User: The target is a lytic transglycosylase domain-containing protein from Bacteroidota.

Target sequence: MRNTIKYYLAIMAAFATVAIFASYETPTNDPDGTAYNRSIYIPSVDATDEYWFAGERIPTENFDVRERLERELIVNTYYHTSTILNLKKMTRFFPVIEPILKEYGVPEDFKYLAVAESNLSNAKSPVGAKGFWQFMRGTASDYGLQVNTEVDERYHLEKATRAACKYLKKYHEKFGSWINTAAAYNMGPSGFAKEMERQKSDNYFDLNINEETSRYVFRILAIREVLEKPTKFGFDIPEEEKYMPLNNYSVVQVDGAIPNLGDFAKKYGTTYRMLKLYNPWLLSYKLTNSKKKTYDIKIPKQD

Starting minibinder: SWREALFARLSDDDGIDNPAEVEAGIAAMSPQNQALLQDRYEDAVARAEAAGGSPDDIPTERADDLRRLIWRLMRQ

The predicted pose of the binder on its target:
Amino acid sequence: MRNTIKYYLAIMAAFATVAIFASYETPTNDPDGTAYNRSIYIPSVDATDEYWFAGERIPTENFDVRERLERELIVNTYYHTSTILNLKKMTRFFPVIEPILKEYGVPEDFKYLAVAESNLSNAKSPVGAKGFWQFMRGTASDYGLQVNTEVDERYHLEKATRAACKYLKKYHEKFGSWINTAAAYNMGPSGFAKEMERQKSDNYFDLNINEETSRYVFRILAIREVLEKPTKFGFDIPEEEKYMPLNNYSVVQVDGAIPNLGDFAKKYGTTYRMLKLYNPWLLSYKLTNSKKKTYDIKIPKQD
Amino acid sequence: SWREALFARLSDDDGIDNPAEVEAGIAAMSPQNQALLQDRYEDAVARAEAAGGSPDDIPTERADDLRRLIWRLMRQ
Repeated sequence: MRNTIKYYLAIMAAFATVAIFASYETPTNDPDGTAYNRSIYIPSVDATDEYWFAGERIPTENFDVRERLERELIVNTYYHTSTILNLKKMTRFFPVIEPILKEYGVPEDFKYLAVAESNLSNAKSPVGAKGFWQFMRGTASDYGLQVNTEVDERYHLEKATRAACKYLKKYHEKFGSWINTAAAYNMGPSGFAKEMERQKSDNYFDLNINEETSRYVFRILAIREVLEKPTKFGFDIPEEEKYMPLNNYSVVQVDGAIPNLGDFAKKYGTTYRMLKLYNPWLLSYKLTNSKKKTYDIKIPKQD
Repeated sequence: SWREALFARLSDDDGIDNPAEVEAGIAAMSPQNQALLQDRYEDAVARAEAAGGSPDDIPTERADDLRRLIWRLMRQ
């Protein structure tokens, strides 16, 4: 016990002999860009900076607020699987999400709400929430998304992001605050409004509400801090390991049936799996399209 | 019971992908979370009745809010 700590402390105490230290360790993920021992590196995490969400200040001078944020920073620092995958996926999906948020005047911080909801995947929940934005079916339809057994536009990232922007703008108009809008996204707007009235406060940080919603904005902030500053939190994902955008495609418009998407994929020089990867909103092997609606289908280019 | 009525309403329109998991999840909630869910359901019912309807007339948006709340409380 003391001898093990002594050897690590001796390495630290031999700090002036950097070459000796570096020669005894193999390269690993290293927040400082130097090698370290994988078995015992545990970064210290605190909430000492000044923080904003969507241009709105986080009042960390309040010890309760600071400790709640610190807790989520710690949780997200040590949730390695999701964090590593999000670091790899953000280079693929943020280039799609970010321009749409900008187009609608929704603050770009809301891309991290999508991370909190889905880990940048077409997730589904037992209650029927689906896609990057975790829309329920009825809400999706109310915001212009087609949902049936063959087509589910909650899985169409561009269309679902536009629907999410419309939703967020509506409730920003109602609540006047982006922080409150994010909380209402999690709790449900009517329930959030009820708690504000019941507790006589319009300030998220002063509400005493269910645990999930109470943590939600802090979770979004913590996700943002880790993904924007990964080295600070012990993550080092090389650029070549990050996922490439799915942007090398042409578009084919279809206004009739596709009896078999496998045949359709072959006709256009791709495979069924690649077609579905670029068009995850196509749920079936076929597209009946009895109403002859026009669909834009992404055709992956070979290269 | 209020849970049976809530569950029946939320299952109506293909609104729940895994009914057995959701029903078990509601039953496993802490007393505090069940009370919160019940309060929000009864508020939705009261609003539907004030508008001249019945519990079956809870609007889709509010039913979706209840479905999302269930999922959030199940994850605690």

Expert: All structures here are modeled, so every effect on binding is a prediction rather than a measurement.

User: What does the binder substitution D39M do in the first round?

Expert: D39, on the binder's third helix, forms a salt bridge with target R198. With methionine, predicted affinity decreases, so the start remains the working design. The variant cannot be placed reliably on the target, leaving the loss of that charge pair as only a plausible cause.

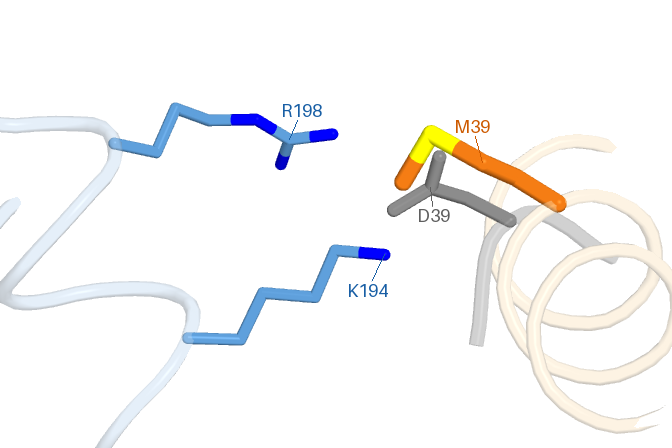
D39M beside target K194 and R198, with the old side chain gray, the new one orange and target residues blue. These views use one predicted model apiece and draw its polar contacts as dashes; a bond that most other predictions lack is treated as absent in the text.

User: What about Q76E?

Expert: Q76, the binder's C-terminal residue, rests against target E211 and E212. Predicted affinity increases greatly, and Q76E enters the working design. Glutamate hydrogen-bonds to target N210 and the backbone of E211 and E212. A carboxylate is a good acceptor for backbone NH groups, which probably outweighs repulsion from E211.

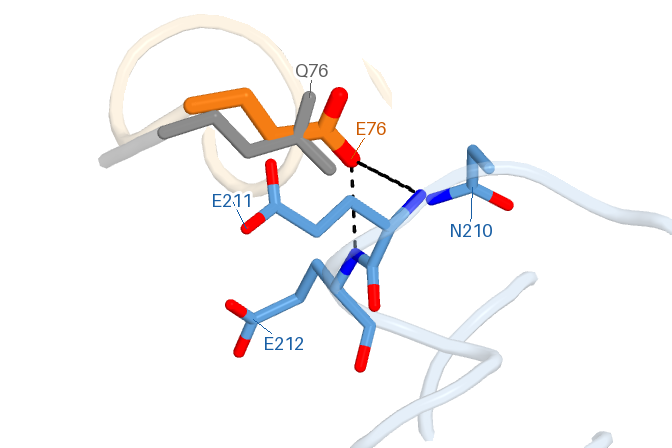
Q76E with target N210, E211 and E212.

User: How does D39R fare?

Expert: This replaces the aspartate paired with target R198, and it underperforms the working design in silico. R39 forms a salt bridge with target E195 but lies against the positive R198, while binder R40 loses its own bridge to E195. The neighboring arginines may be competing for one partner.

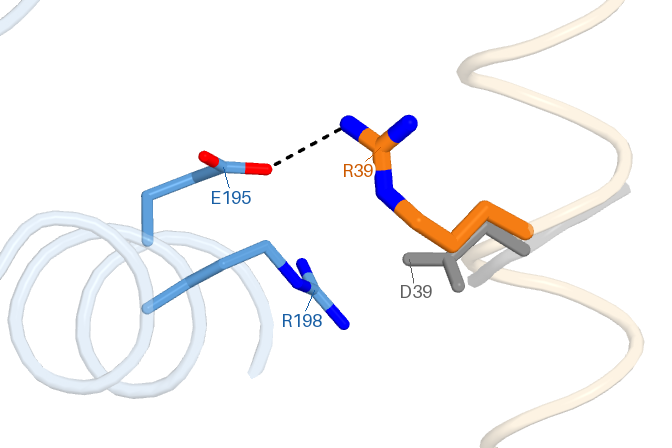
D39R with target E195 and R198.

User: And D17W together with D64T?

Expert: Binder D17, in a loop, pairs with target K130, touches G128 and shares a backbone hydrogen bond with P126. D64, on the binder's fourth helix, contacts target M136 and hydrogen-bonds to T139 and the backbone of G138 and T139. Predicted affinity decreases sharply. No dependable model of the complex emerges, and this round cannot apportion blame between the substitutions.

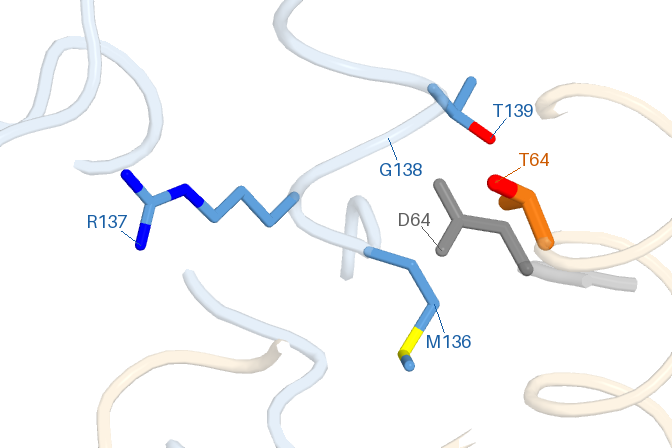
D64T with target M136, R137, G138 and T139.

User: What happens with D64Y alone?

Expert: It removes the same aspartate from target M136, G138 and T139, and the variant underperforms by a wide margin in silico. Tyrosine lies against M136 and G138 but makes none of the old hydrogen bonds. Packing apparently cannot replace them.

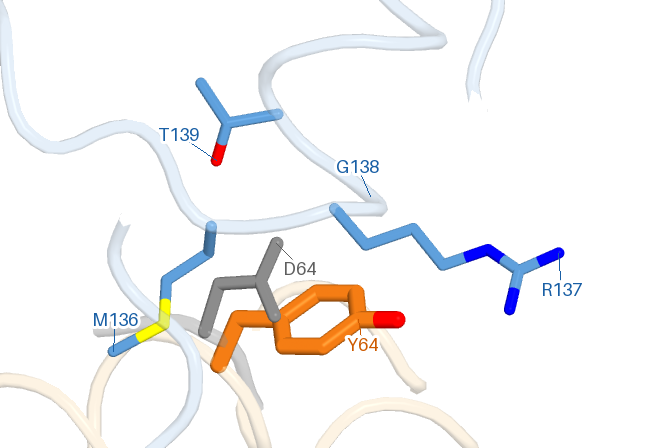
D64Y with target M136, R137, G138 and T139.

User: Suppose D39R is combined with R40L?

Expert: In the working design, D39 pairs with target R198, while binder R40 touches target G191, pairs with E195 and sits near the like-charged R198. Predicted affinity increases, and both substitutions are carried forward. R39 again bridges to target E195, and L40 settles against G191 and K194. Since D39R alone underperforms, R40L makes the difference in this pairing, perhaps by relieving crowded positive charge and leaving E195 to R39.

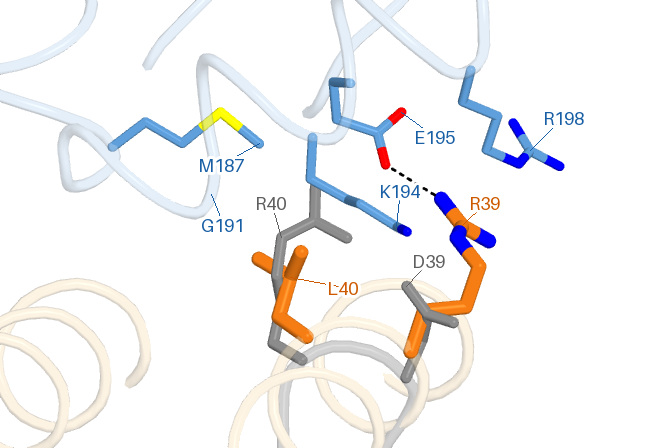
D39R and R40L with target M187, G191, K194, E195 and R198.

User: What does E76Y do?

Expert: E76 hydrogen-bonds to target N210 and the backbone of E211 and E212. A large decrease in predicted affinity follows. Tyrosine bonds to target E212 and R215 instead, which seems a poor trade for the carboxylate's hold on the backbone.

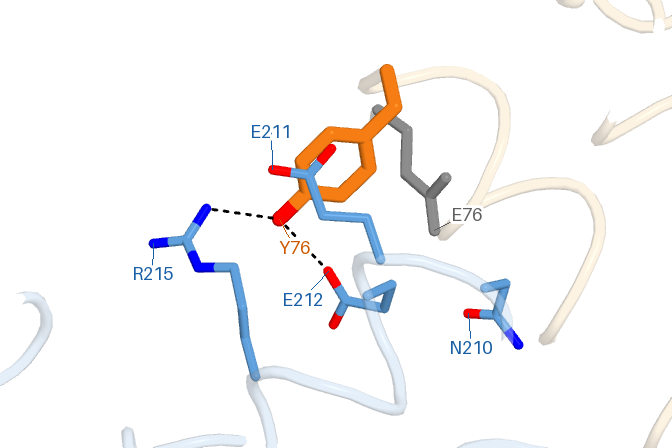
E76Y with target N210, E211, E212 and R215.

User: How about T60S?

Expert: T60, on the binder's fourth helix, sits against target G138. Serine underperforms in silico. It only grazes target D142, and binder E61 loses its hydrogen bond to target Y143. Threonine's methyl group probably helps it fit against the glycine.

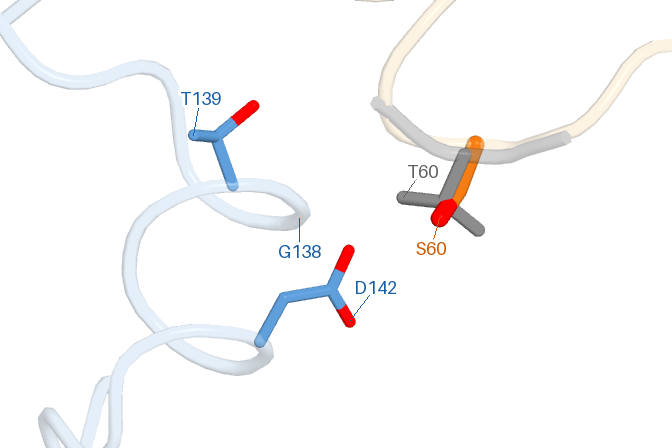
T60S with target G138, T139 and D142.

User: And T60N?

Expert: The comparison is again with threonine resting on target G138, and predicted affinity decreases steeply. Asparagine also gives up G138 and scarcely reaches D142. Both results suggest a preference for threonine's branched shape, though the local contacts do not explain why asparagine costs more.

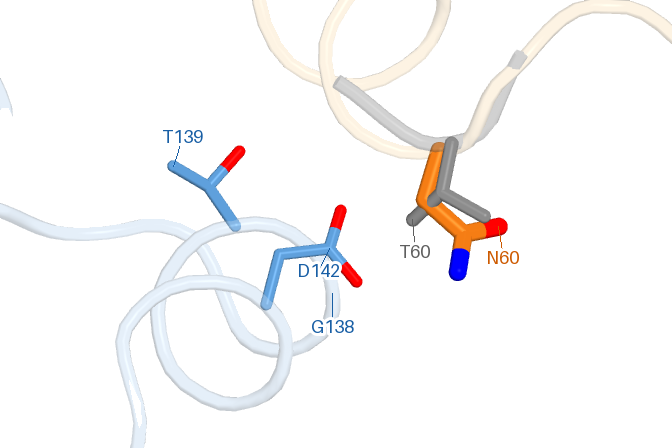
T60N with target G138, T139 and D142.

User: What comes of G15M?

Expert: G15, in a binder loop, has only glancing contact with target V127, M136 and R137. Methionine outperforms it in silico and joins the working design. The new side chain leans on R137, likely using the nonpolar stretch of that arginine as a packing surface.

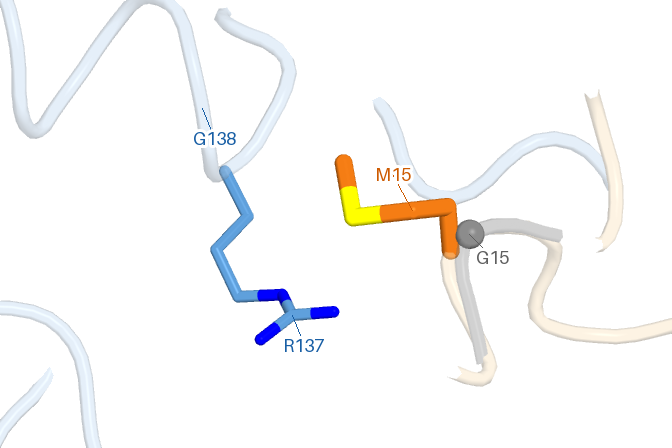
G15M with target R137 and G138.

User: What is the effect of R72N?

Expert: R72, on the binder's fourth helix, forms a salt bridge with target E117, hydrogen-bonds to the N186 backbone and touches N186 and E212. Predicted affinity decreases. Asparagine keeps the N186 and E212 contacts and adds a bond to N186, but the bridge is gone. Arginine's reach and charge appear to matter more than the added bond.

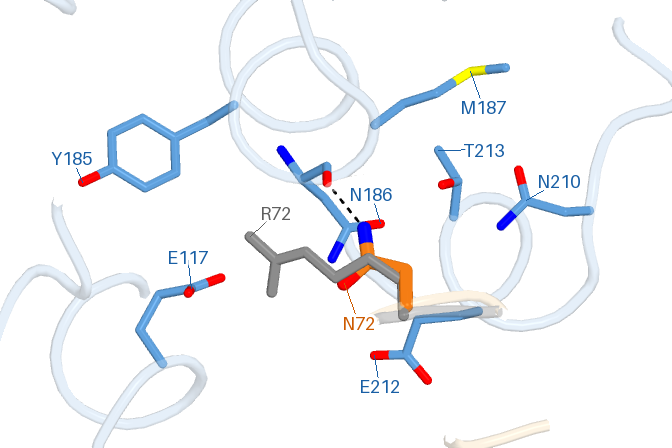
R72N with target E117, Y185, N186, M187, N210, E212 and T213.

User: How does D64V compare with the working design?

Expert: D64 touches target M136 and T139 and hydrogen-bonds to G138 and T139. Valine underperforms heavily in silico, retaining only the M136 contact. Its side chain cannot accept hydrogen bonds, so, as with tyrosine, the lost polar network is the likely cause.

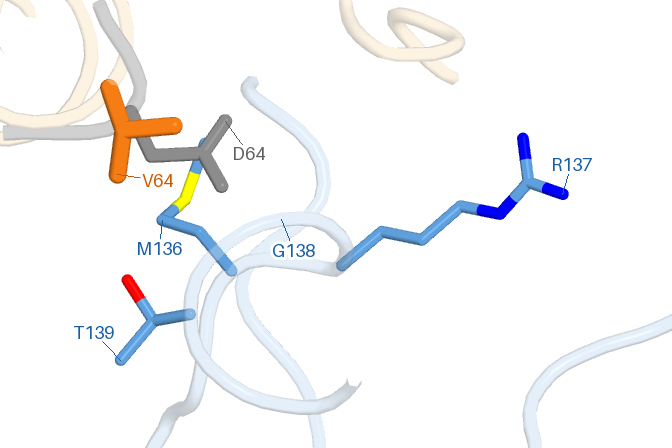
D64V with target M136, R137, G138 and T139.

User: What about E76H?

Expert: The glutamate holds target N210 and the backbone of E211 and E212. With histidine, predicted affinity decreases. A hydrogen bond to target R215 replaces those contacts, again suggesting that this site suits a carboxylate better than a ring.

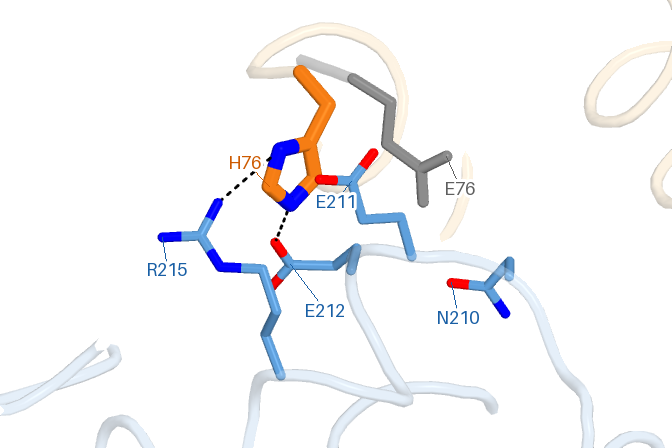
E76H with target N210, E211, E212 and R215.

User: And R67H?

Expert: R67, on the binder's fourth helix, lies against target M136. The variant greatly underperforms in silico. Histidine still touches M136, so the local contact does not account for the result. Binder D13 and D17 lose contacts with target R137, G128 and K130, which may reflect an indirect disturbance of the binder's loop.

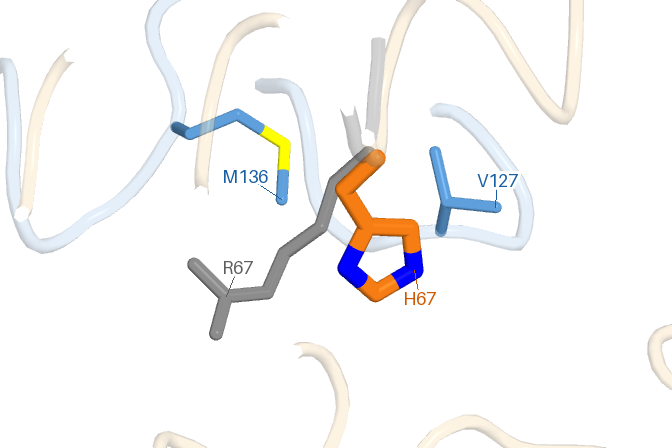
R67H with target V127 and M136.

User: Which design ranks highest overall?

Expert: The one carrying G15M, D39R, R40L and Q76E. It far outperforms the start in silico, and its interface is modeled with confidence.

Final sequence: SWREALFARLSDDDMIDNPAEVEAGIAAMSPQNQALLQRLYEDAVARAEAAGGSPDDIPTERADDLRRLIWRLMRE

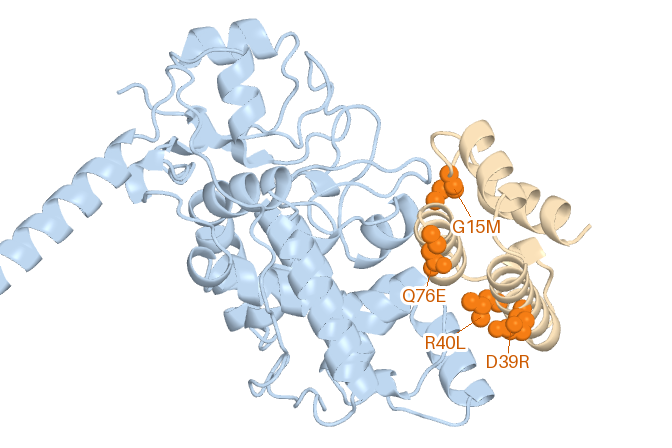
The final complex, with the target pale blue, the binder pale orange and side chains that differ from the start as orange spheres.

User: What does this target want from a binder?

Expert: The predictions favor carboxylates that hydrogen-bond to the target's backbone: binder D64 at G138 and T139, and binder E76 at E211 and E212. They also favor threonine at 60 against target G138, arginine at 67 beside M136, and arginine at 72 reaching E117. Methionine at 15 adds packing against target R137, and arginine at 39 is favored opposite E195 when leucine occupies 40.

They argue against aromatic or nonpolar residues at 64, rings at 76, serine or asparagine at 60, methionine at 39, shorter replacements for R67 and R72, and adjacent arginines at 39 and 40 near target R198.